User: The target is the transcriptional regulator MraZ: MYFFGKYNHQMDAKGRLRIPCKLKSALGSDFIVSRGVGGCLFIFAPDKIEEIQRKLASIPFGDKQNQKTARTFFASIDQPEEDNQGRFILDPSLRKFADIKKGVVFVGVGNRIELWSEERWNEYNNLDNPEAFDEAFVDLEKYGV
The starting design is an 80-residue minibinder: GREQRERLRRIFRLLQYLYVTDRPMFRWIFSKAAENFDDEDFRIIKEFMDELAAAGDFDLYEEMLRIANRQEGFRRLFGQ

Here is the predicted structure of the unmutated complex.
Amino acid sequence: MYFFGKYNHQMDAKGRLRIPCKLKSALGSDFIVSRGVGGCLFIFAPDKIEEIQRKLASIPFGDKQNQKTARTFFASIDQPEEDNQGRFILDPSLRKFADIKKGVVFVGVGNRIELWSEERWNEYNNLDNPEAFDEAFVDLEKYGV
Amino acid sequence: GREQRERLRRIFRLLQYLYVTDRPMFRWIFSKAAENFDDEDFRIIKEFMDELAAAGDFDLYEEMLRIANRQEGFRRLFGQ
């Protein structure tokens, strides 16, 4: 089952979120939350962690930077409990890592969900904004394009 | 650094878009940019490509891998 789509939500005053309904059926219960790449959070079904572990375990021991990234990823794994309304408390350390204060964006990216602060999403990944591609074309000039 | 990574993330998002909407432009842009990538550019792009494979986007992953393997710098870092 693949995750797809973009869903704008808000964290409540108690630090709680709900997984968007369209993503929840594929995600199931007992999902995990971890630090992501690029300043987001990752949300996985539990059985997915073994696949990700195999990929990360292929990092050569001499690759100190990628070994540090792998350790940080696994050290940040959390398995929050959902209440009877499907809400979970987002761990304060994960909120700080992702700069999540209120507005969030859930994004299905195939085999996982990414959770972004709304501000970071708009800054880094706003594919609905034509100006995002304008910056990429400026960036490409540095590479002779 | 952080600036280099953010630059490559923006370029990568454009490449993902072009892969679907304008495949010849995707190939031309990635091939041309890769001619001028340094080692850290290749490392960052490889991380983004590996994320595609982990997400099951094998078609784009394989096409990017094929293009990147044309570059000596990429093969030195990740090839045989």
């Amino acid at each position: 089952m693949y995750f797809f789509g973009k869903y704008n939500h808000q964290m409540d005053a108690k630090g709680r979120l709900r997984i968007p309904c369209k993503l929840k059926s594929a995600l199931g219960s007992d999902f995990i939350v971890s630090r992501g790449v690029g300043g987001c959070l990752f949300i996985f079904a539990p059985d997915k962690i073994e696949e990700i572990q195999r990929k990360l375990a292929s990092i050569p021991f001499g690759d100190k930077q990628n070994q540090k990234t792998a350790r940080t990823f696994f050290a940040s794994i959390d398995q929050p409990e959902e209440d009877n309304q499907g809400r979970f408390i987002l761990d304060p350390s994960l909120r700080k890592f992702a700069d999540i204060k209120k507005g969030v964006v859930f994004v299905g990216v195939g085999n996982r969900i990414e959770l972004w602060s709304e501000e970071r999403w708009n800054e880094y990944n706003n594919l609905d904004n034509p100006e995002a591609f304008d910056e990429a074309f400026v960036d490409l000039e540095k590479y002779g394009v | 650094g952080r600036e280099q990574r953010e630059r490559l993330r923006r370029i990568f998002r454009l490449l993902q878009y072009l892969y679907v909407t304008d495949r010849p432009m995707f190939r031309w842009i990635f091939s041309k940019a890769a001619e001028n990538f340094d080692d850290e550019d290749f490392r960052i792009i490889k991380e983004f490509m590996d994320e595609l494979a982990a997400a099951g986007d094998f078609d784009l992953y394989e096409e990017m891998l094929r293009i990147a393997n044309r570059q000596e710098g990429f093969r030195r870092l990740f090839g045989q």
Where do they meet?

Reply: Mainly along the target's C-terminal stretch. On binder helix 1, I11 and L14 cover target F133, A136, F137, L140 and Y143, while R10 forms a salt bridge with target D139. Binder R7, L8, A33, N36, F37 and D41 also gather around target Y143. All structures here are computed, not measured, as is every verdict on whether binding rises, falls or holds. Each round modifies the incumbent, the best design so far.

User: What does R10M/K32N/D41M/A55H do?

Reply: It is predicted to weaken binding, and the variant cannot be placed reliably. Methionines cannot reproduce R10's salt bridge to target D139 or D41's hydrogen bond to target Y143, which may explain the loss. K32 also gives up a long side chain lying against target V145, whereas A55 has no stable contact to lose.

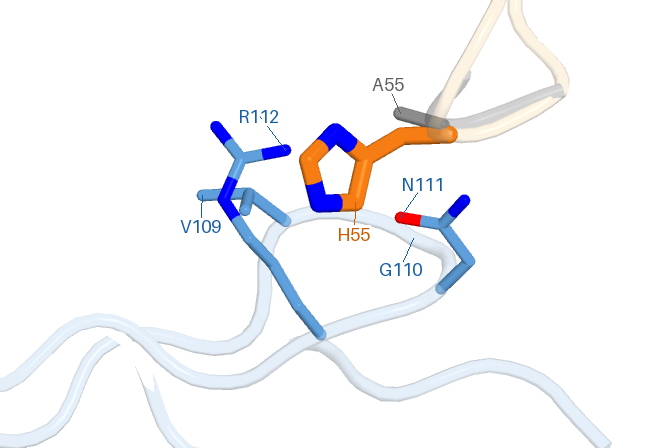
A55H overlaid on the earlier pose near target V109 to R112, with the old side chain gray, the new one orange and target residues blue. The close-ups each come from a single predicted structure, whose polar contacts are dashed; the discussion ignores those that don't recur across predictions.

User: How about E6K/L8V/R10E/E40D?

Reply: The modelled interface deteriorates, leaving no trustworthy pose. R10E would put a negative charge beside target D139, and L8V shortens a side chain resting on target Y143. Both are likelier causes than the substitutions at E6 and E40, which lack steady partners.

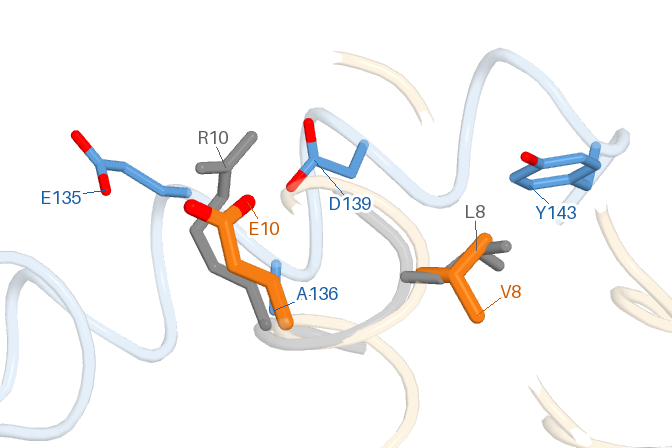
R10E and L8V overlaid on the earlier pose, with target E135, A136, D139 and Y143.

User: And I11V/R13W, on helix 1?

Reply: The pair is predicted to be damaging, and the binder's placement becomes uncertain. Valine may underfill I11's space against target D139, L140 and Y143, while a bulky ring replaces the arginine that hydrogen-bonds to target N125. Either could be responsible.

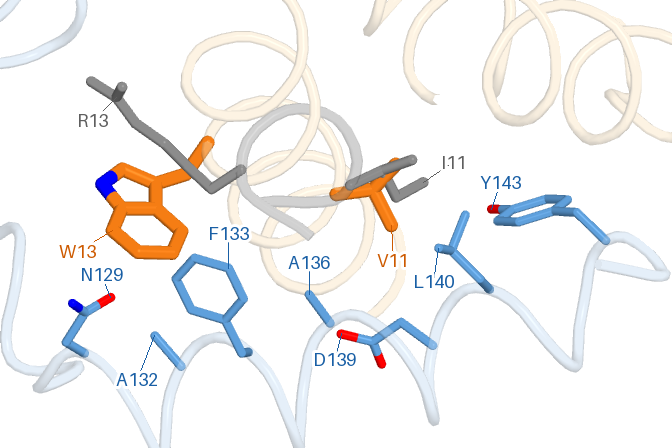
R13W and I11V with target N129, F133, D139, L140 and Y143.

User: What happens with R9K/R10Q/L14R/I29F?

Reply: Weaker binding is predicted, with no dependable pose. L14R would push a charge into the nonpolar patch of target F133, A136 and F137, and R10Q removes the charge paired with target D139. I29F adds bulk against target L140, while R9K alters a residue that only grazes target V37 and G38.

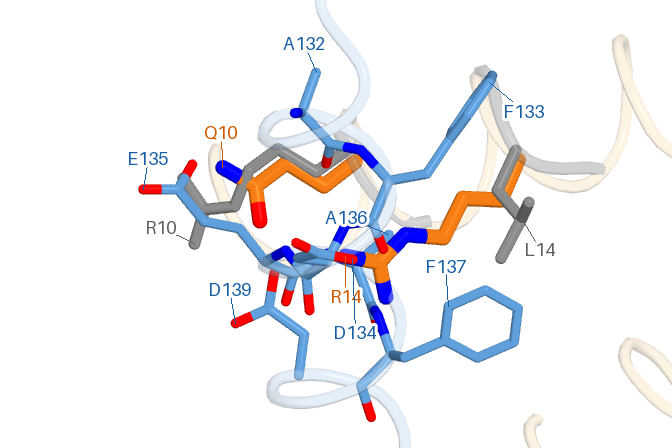
L14R and R10Q overlaid on the earlier pose, with target F133, A136, F137 and D139.

User: What about G1S/E6A?

Reply: It is predicted to be tolerated, and the starting design remains the incumbent. Neither N-terminal position holds the target steadily before or after. Elsewhere, binder E62 comes to rest on target K55, without evident benefit.

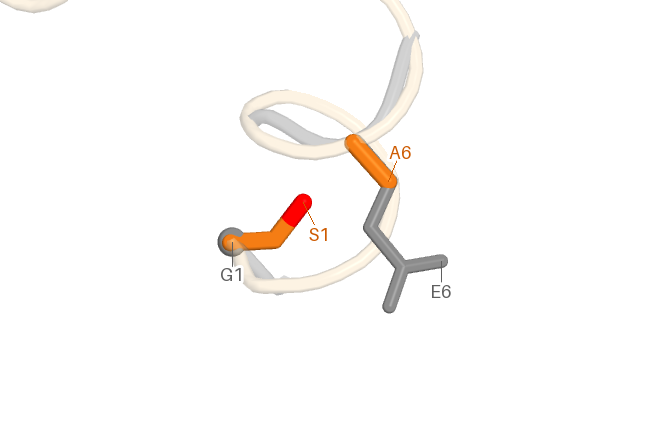
E6A and G1S, with the old binder overlaid on the new pose and no target residue close enough to draw.

User: And E51Q/A55S, on helix 3?

Reply: Predicted binding is about the same, so neither is kept. Both positions start without stable contacts. Q51 now brushes target V37, and S55 hydrogen-bonds with target S34 and R35 while touching G36 and F42. The contacts do not explain why this brings no gain.

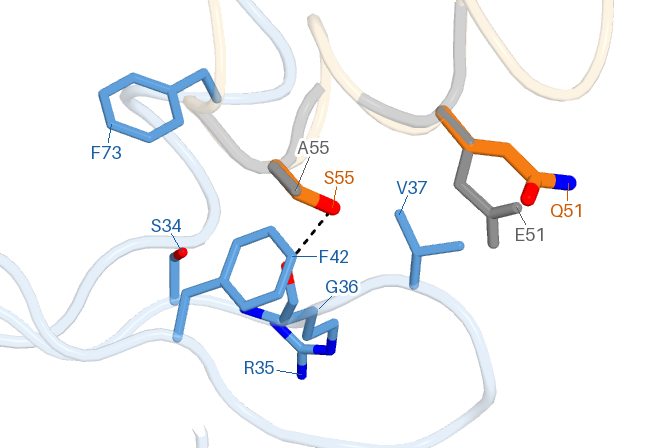
A55S and E51Q, with the old binder overlaid on the new pose, beside target S34 to V37 and F42.

User: What does R9F/D57Y do?

Reply: The modelled interface improves greatly, making this the incumbent. Where R9 only skims target V37 and G38, F9 nestles against them and against W116, Y124 and L127, a largely nonpolar pocket suited to an aromatic ring. In the loop after helix 3, the unengaged D57 becomes a tyrosine that lies against target F42 and F44 and hydrogen-bonds to R112. Binder F12 also gains target V37. Both new rings probably help by burying hydrophobic surface, though their shares cannot be separated.

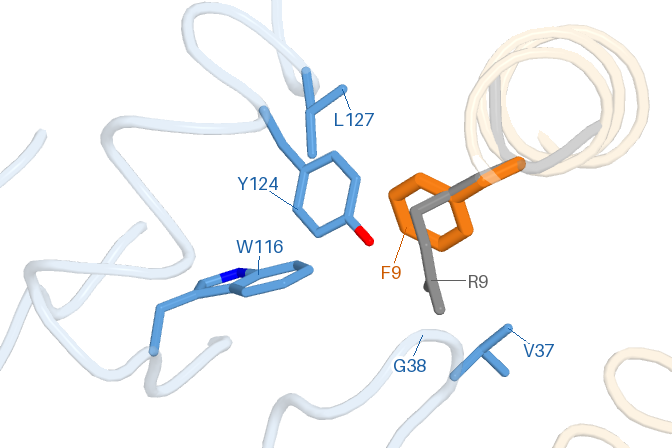
R9F, with the old binder overlaid on the new pose, among target V37, G38, W116, Y124 and L127.

User: How does F37M/F58N fare?

Reply: It is predicted to weaken binding sharply, and no convincing pose emerges. In the incumbent, loop residue F37 leans on target Y143, and F58 on helix 4 meets target I52 and T69. Small, polar asparagine seems a poor cover for that surface, but losing either ring could matter.

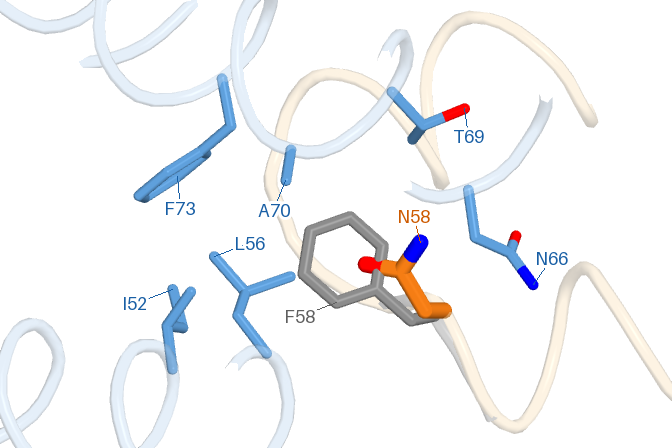
F58N overlaid on the earlier pose, with target I52, L56, T69, A70 and F73.

User: And Q16E/F48M?

Reply: This round is predicted to be advantageous, and both substitutions carry forward. On helix 1, Q16 hardly reaches target V37 and R112, whereas E16 forms a salt bridge with R112, a plausible source of the gain. On helix 3, M48 keeps the phenylalanine's contact with target V37. Binder F58 additionally reaches target F73, which may also contribute.

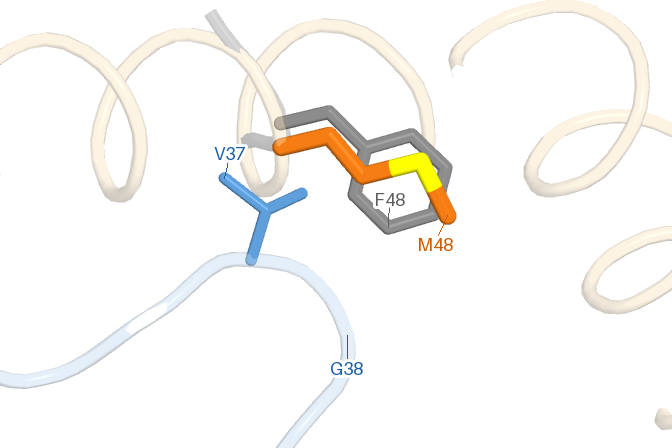
F48M beside target V37 and G38.

User: What comes of F37I/E51S/L52Y/F58M?

Reply: The modelled interface deteriorates severely, with no reliable placement. Binder F37 loses its ring against target Y143, as does F58 against target I52, L56, T69, A70 and F73. E51 and L52 both touch target V37, with E51 also hydrogen-bonding to the G38 backbone; serine may fall short there and tyrosine may crowd. Both rounds replacing F37 and F58 fare badly, suggesting that at least one ring matters.

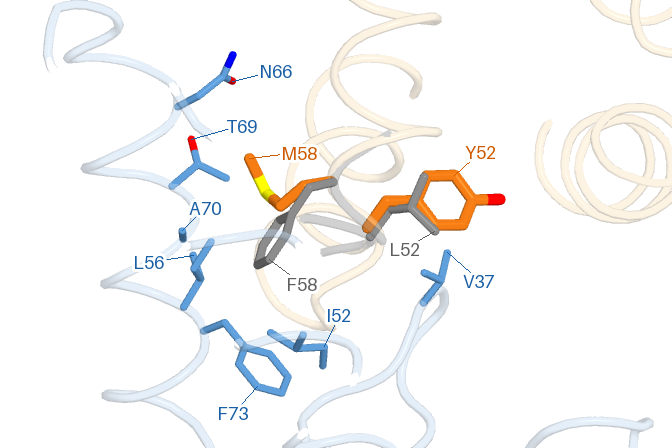
F58M and L52Y overlaid on the earlier pose, with target V37, I52, L56, T69 and F73.

User: What about G1S/N36S?

Reply: Predicted binding holds level, and the incumbent stays. Position 1 remains unengaged. On helix 2, serine preserves N36's packing against target Y143 and its hydrogen bond to that residue's backbone, so either small polar side chain appears adequate.

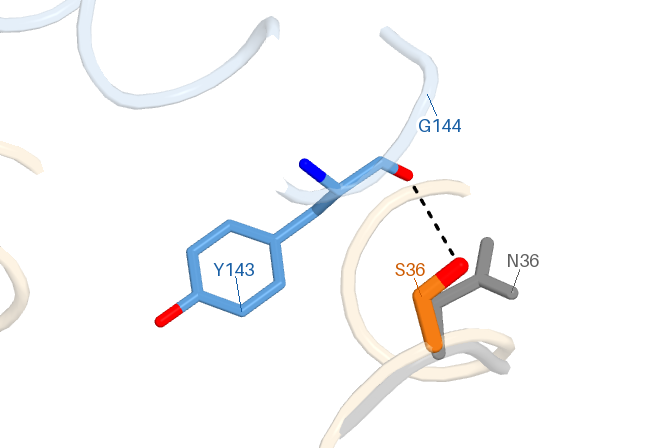
N36S with target Y143 and G144.

User: And E6A/E35R/E51V/E62N?

Reply: The set is predicted to strengthen binding and becomes the incumbent. V51 trades glutamate's hydrogen bond to target G38 for broader packing along target R35, G36 and V37. On helix 4, N62 keeps the hydrogen bond to target N66 while removing a negative charge near target D63. Closer fit and less repulsion are the likely reasons, since A6 simply retains contact with target Y124 and binder position 35 stays unengaged.

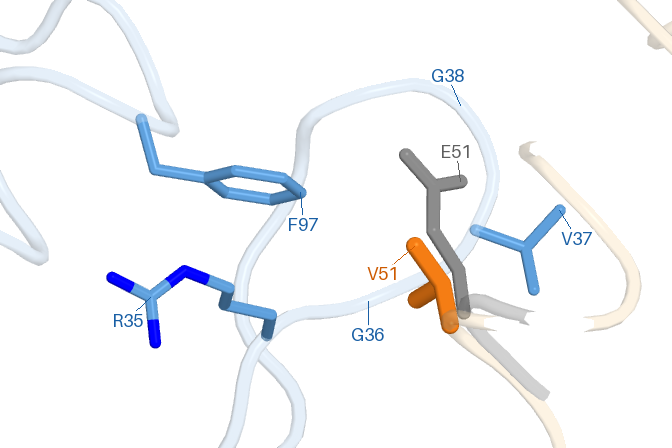
E51V with target R35 to G38 and F97.

User: What does W28F/Y57D/N62E/R66S do?

Reply: It is predicted to be highly damaging. D57 loses the tyrosine's contacts with target F42, F44 and R112, and the smaller F28 on helix 2 no longer holds target V145. E62 still bonds to target N66, and binder position 66 stays free. Binder A54 also loses its backbone hydrogen bond to target S76, and new packing by binder A53 and F58 does not compensate. This supports a role for Y57 without isolating it.

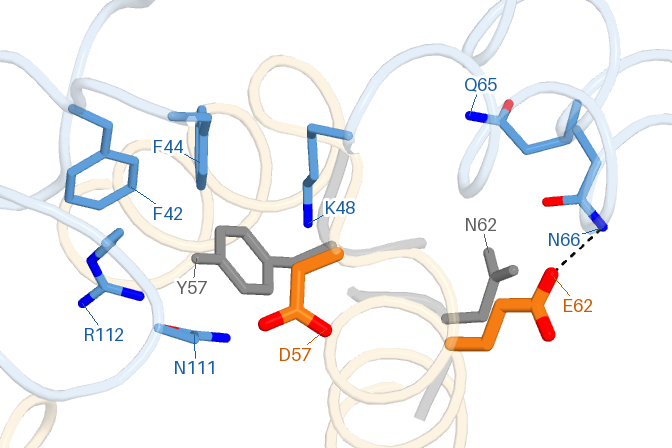
Y57D and N62E with target F42, F44, Q65, N66 and R112.

User: How about F9W/N62Y?

Reply: The modelled interface deteriorates. W9 stays in the pocket and adds a hydrogen bond to target N126, but loses target L127, while binder A6 leaves target Y124. Y62 gives up the bond to target N66. Tryptophan may be too large, or that lost bond may be the cost.

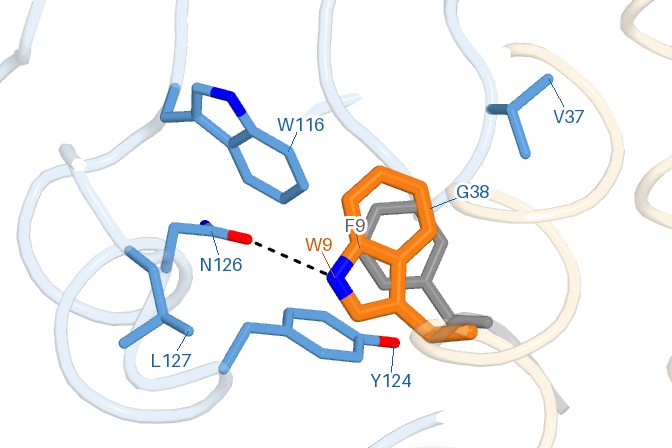
F9W among target V37, G38, W116, Y124, N126 and L127.

User: And L8Y/I11R?

Reply: Much weaker binding is predicted. Y8 loses leucine's contact with target Y143, and R11 loses isoleucine's with target D139, L140 and Y143. Binder R7 also gives up its packing and its hydrogen bond to Y143. The larger, more polar side chains probably cannot fit this snug patch, and new contacts from binder L14 and L65 do not make up for it.

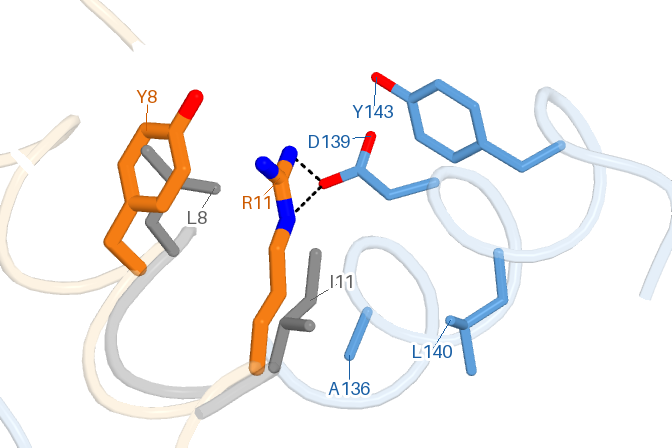
I11R and L8Y with target A136, D139, L140 and Y143.

User: What happens with A6T/E16D?

Reply: These substitutions are predicted to weaken binding. T6 still touches target Y124 and D16 still pairs with target R112, so the contacts offer no clear explanation. Aspartate's shorter reach or threonine's poorer fit to a helix might contribute.

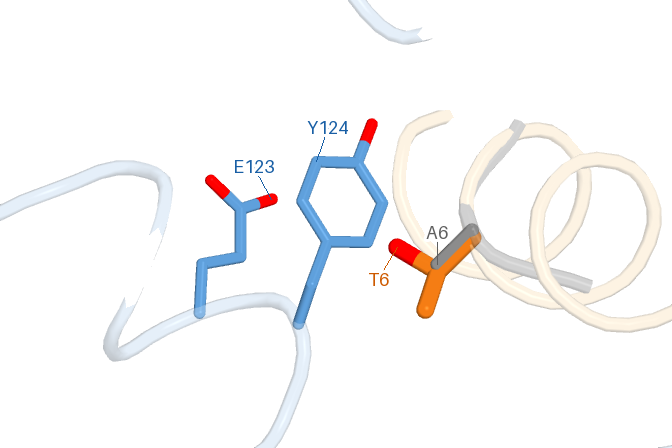
A6T beside target E123 and Y124.

User: And A6F/A54F?

Reply: The pair is predicted to be tolerated but does not displace the incumbent. F6 adds target E123 to its contact with Y124. On helix 3, F54 keeps the backbone bond to target S76 and adds packing against target R35, T72 and S76, while binder L52 loses target V37. Extra bulk brings no net gain here.

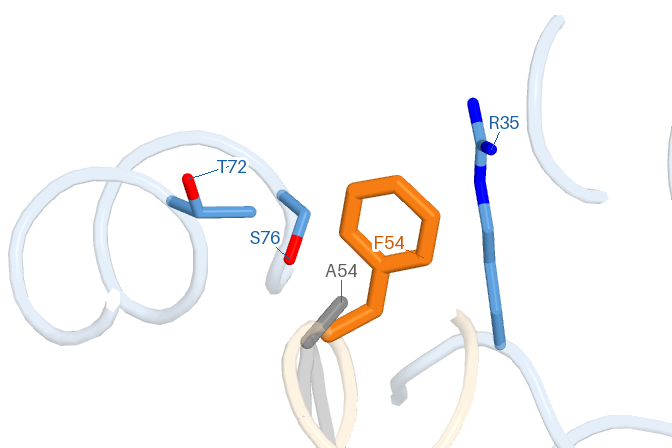
A54F with target R35, T72 and S76.

User: Which design is best overall?

Reply: The one carrying E6A/R9F/Q16E/E35R/F48M/E51V/D57Y/E62N. Its interface is confidently modelled, and it is predicted to bind far better than the start: GREQRARLFRIFRLLEYLYVTDRPMFRWIFSKAARNFDDEDFRIIKEMMDVLAAAGYFDLYNEMLRIANRQEGFRRLFGQ

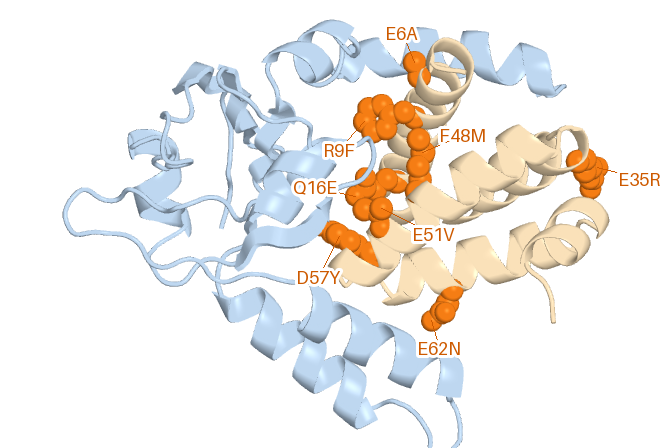
The final complex, with the target pale blue, the binder pale orange and side chains that differ from the start as orange spheres.

User: What does this target want from a binder?

Reply: The predictions favor hydrophobic cover over several patches, although every round combines substitutions, so individual roles are inferred. Against the target's C-terminal stretch, they favor aliphatic L8, I11 and L14, supported by aromatic W28 and F37. Elsewhere they favor rings: F9 in the pocket of target V37, W116 and Y124, Y57 on target F42 and F44, and F58 on target I52 and F73. Compact V51 suits target R35 to V37.

Around these patches, they favor matched polar partners: positive R10 for target D139, negative E16 for target R112, D41 for target Y143, and neutral N62 for target N66 near acidic D63. They argue against arginine at binder positions 11 and 14, removing the positive charge at 10, and stripping the rings from 37, 57 and 58. Serine at 36 and extra bulk at 6 and 54 appear acceptable, but offer no predicted advantage.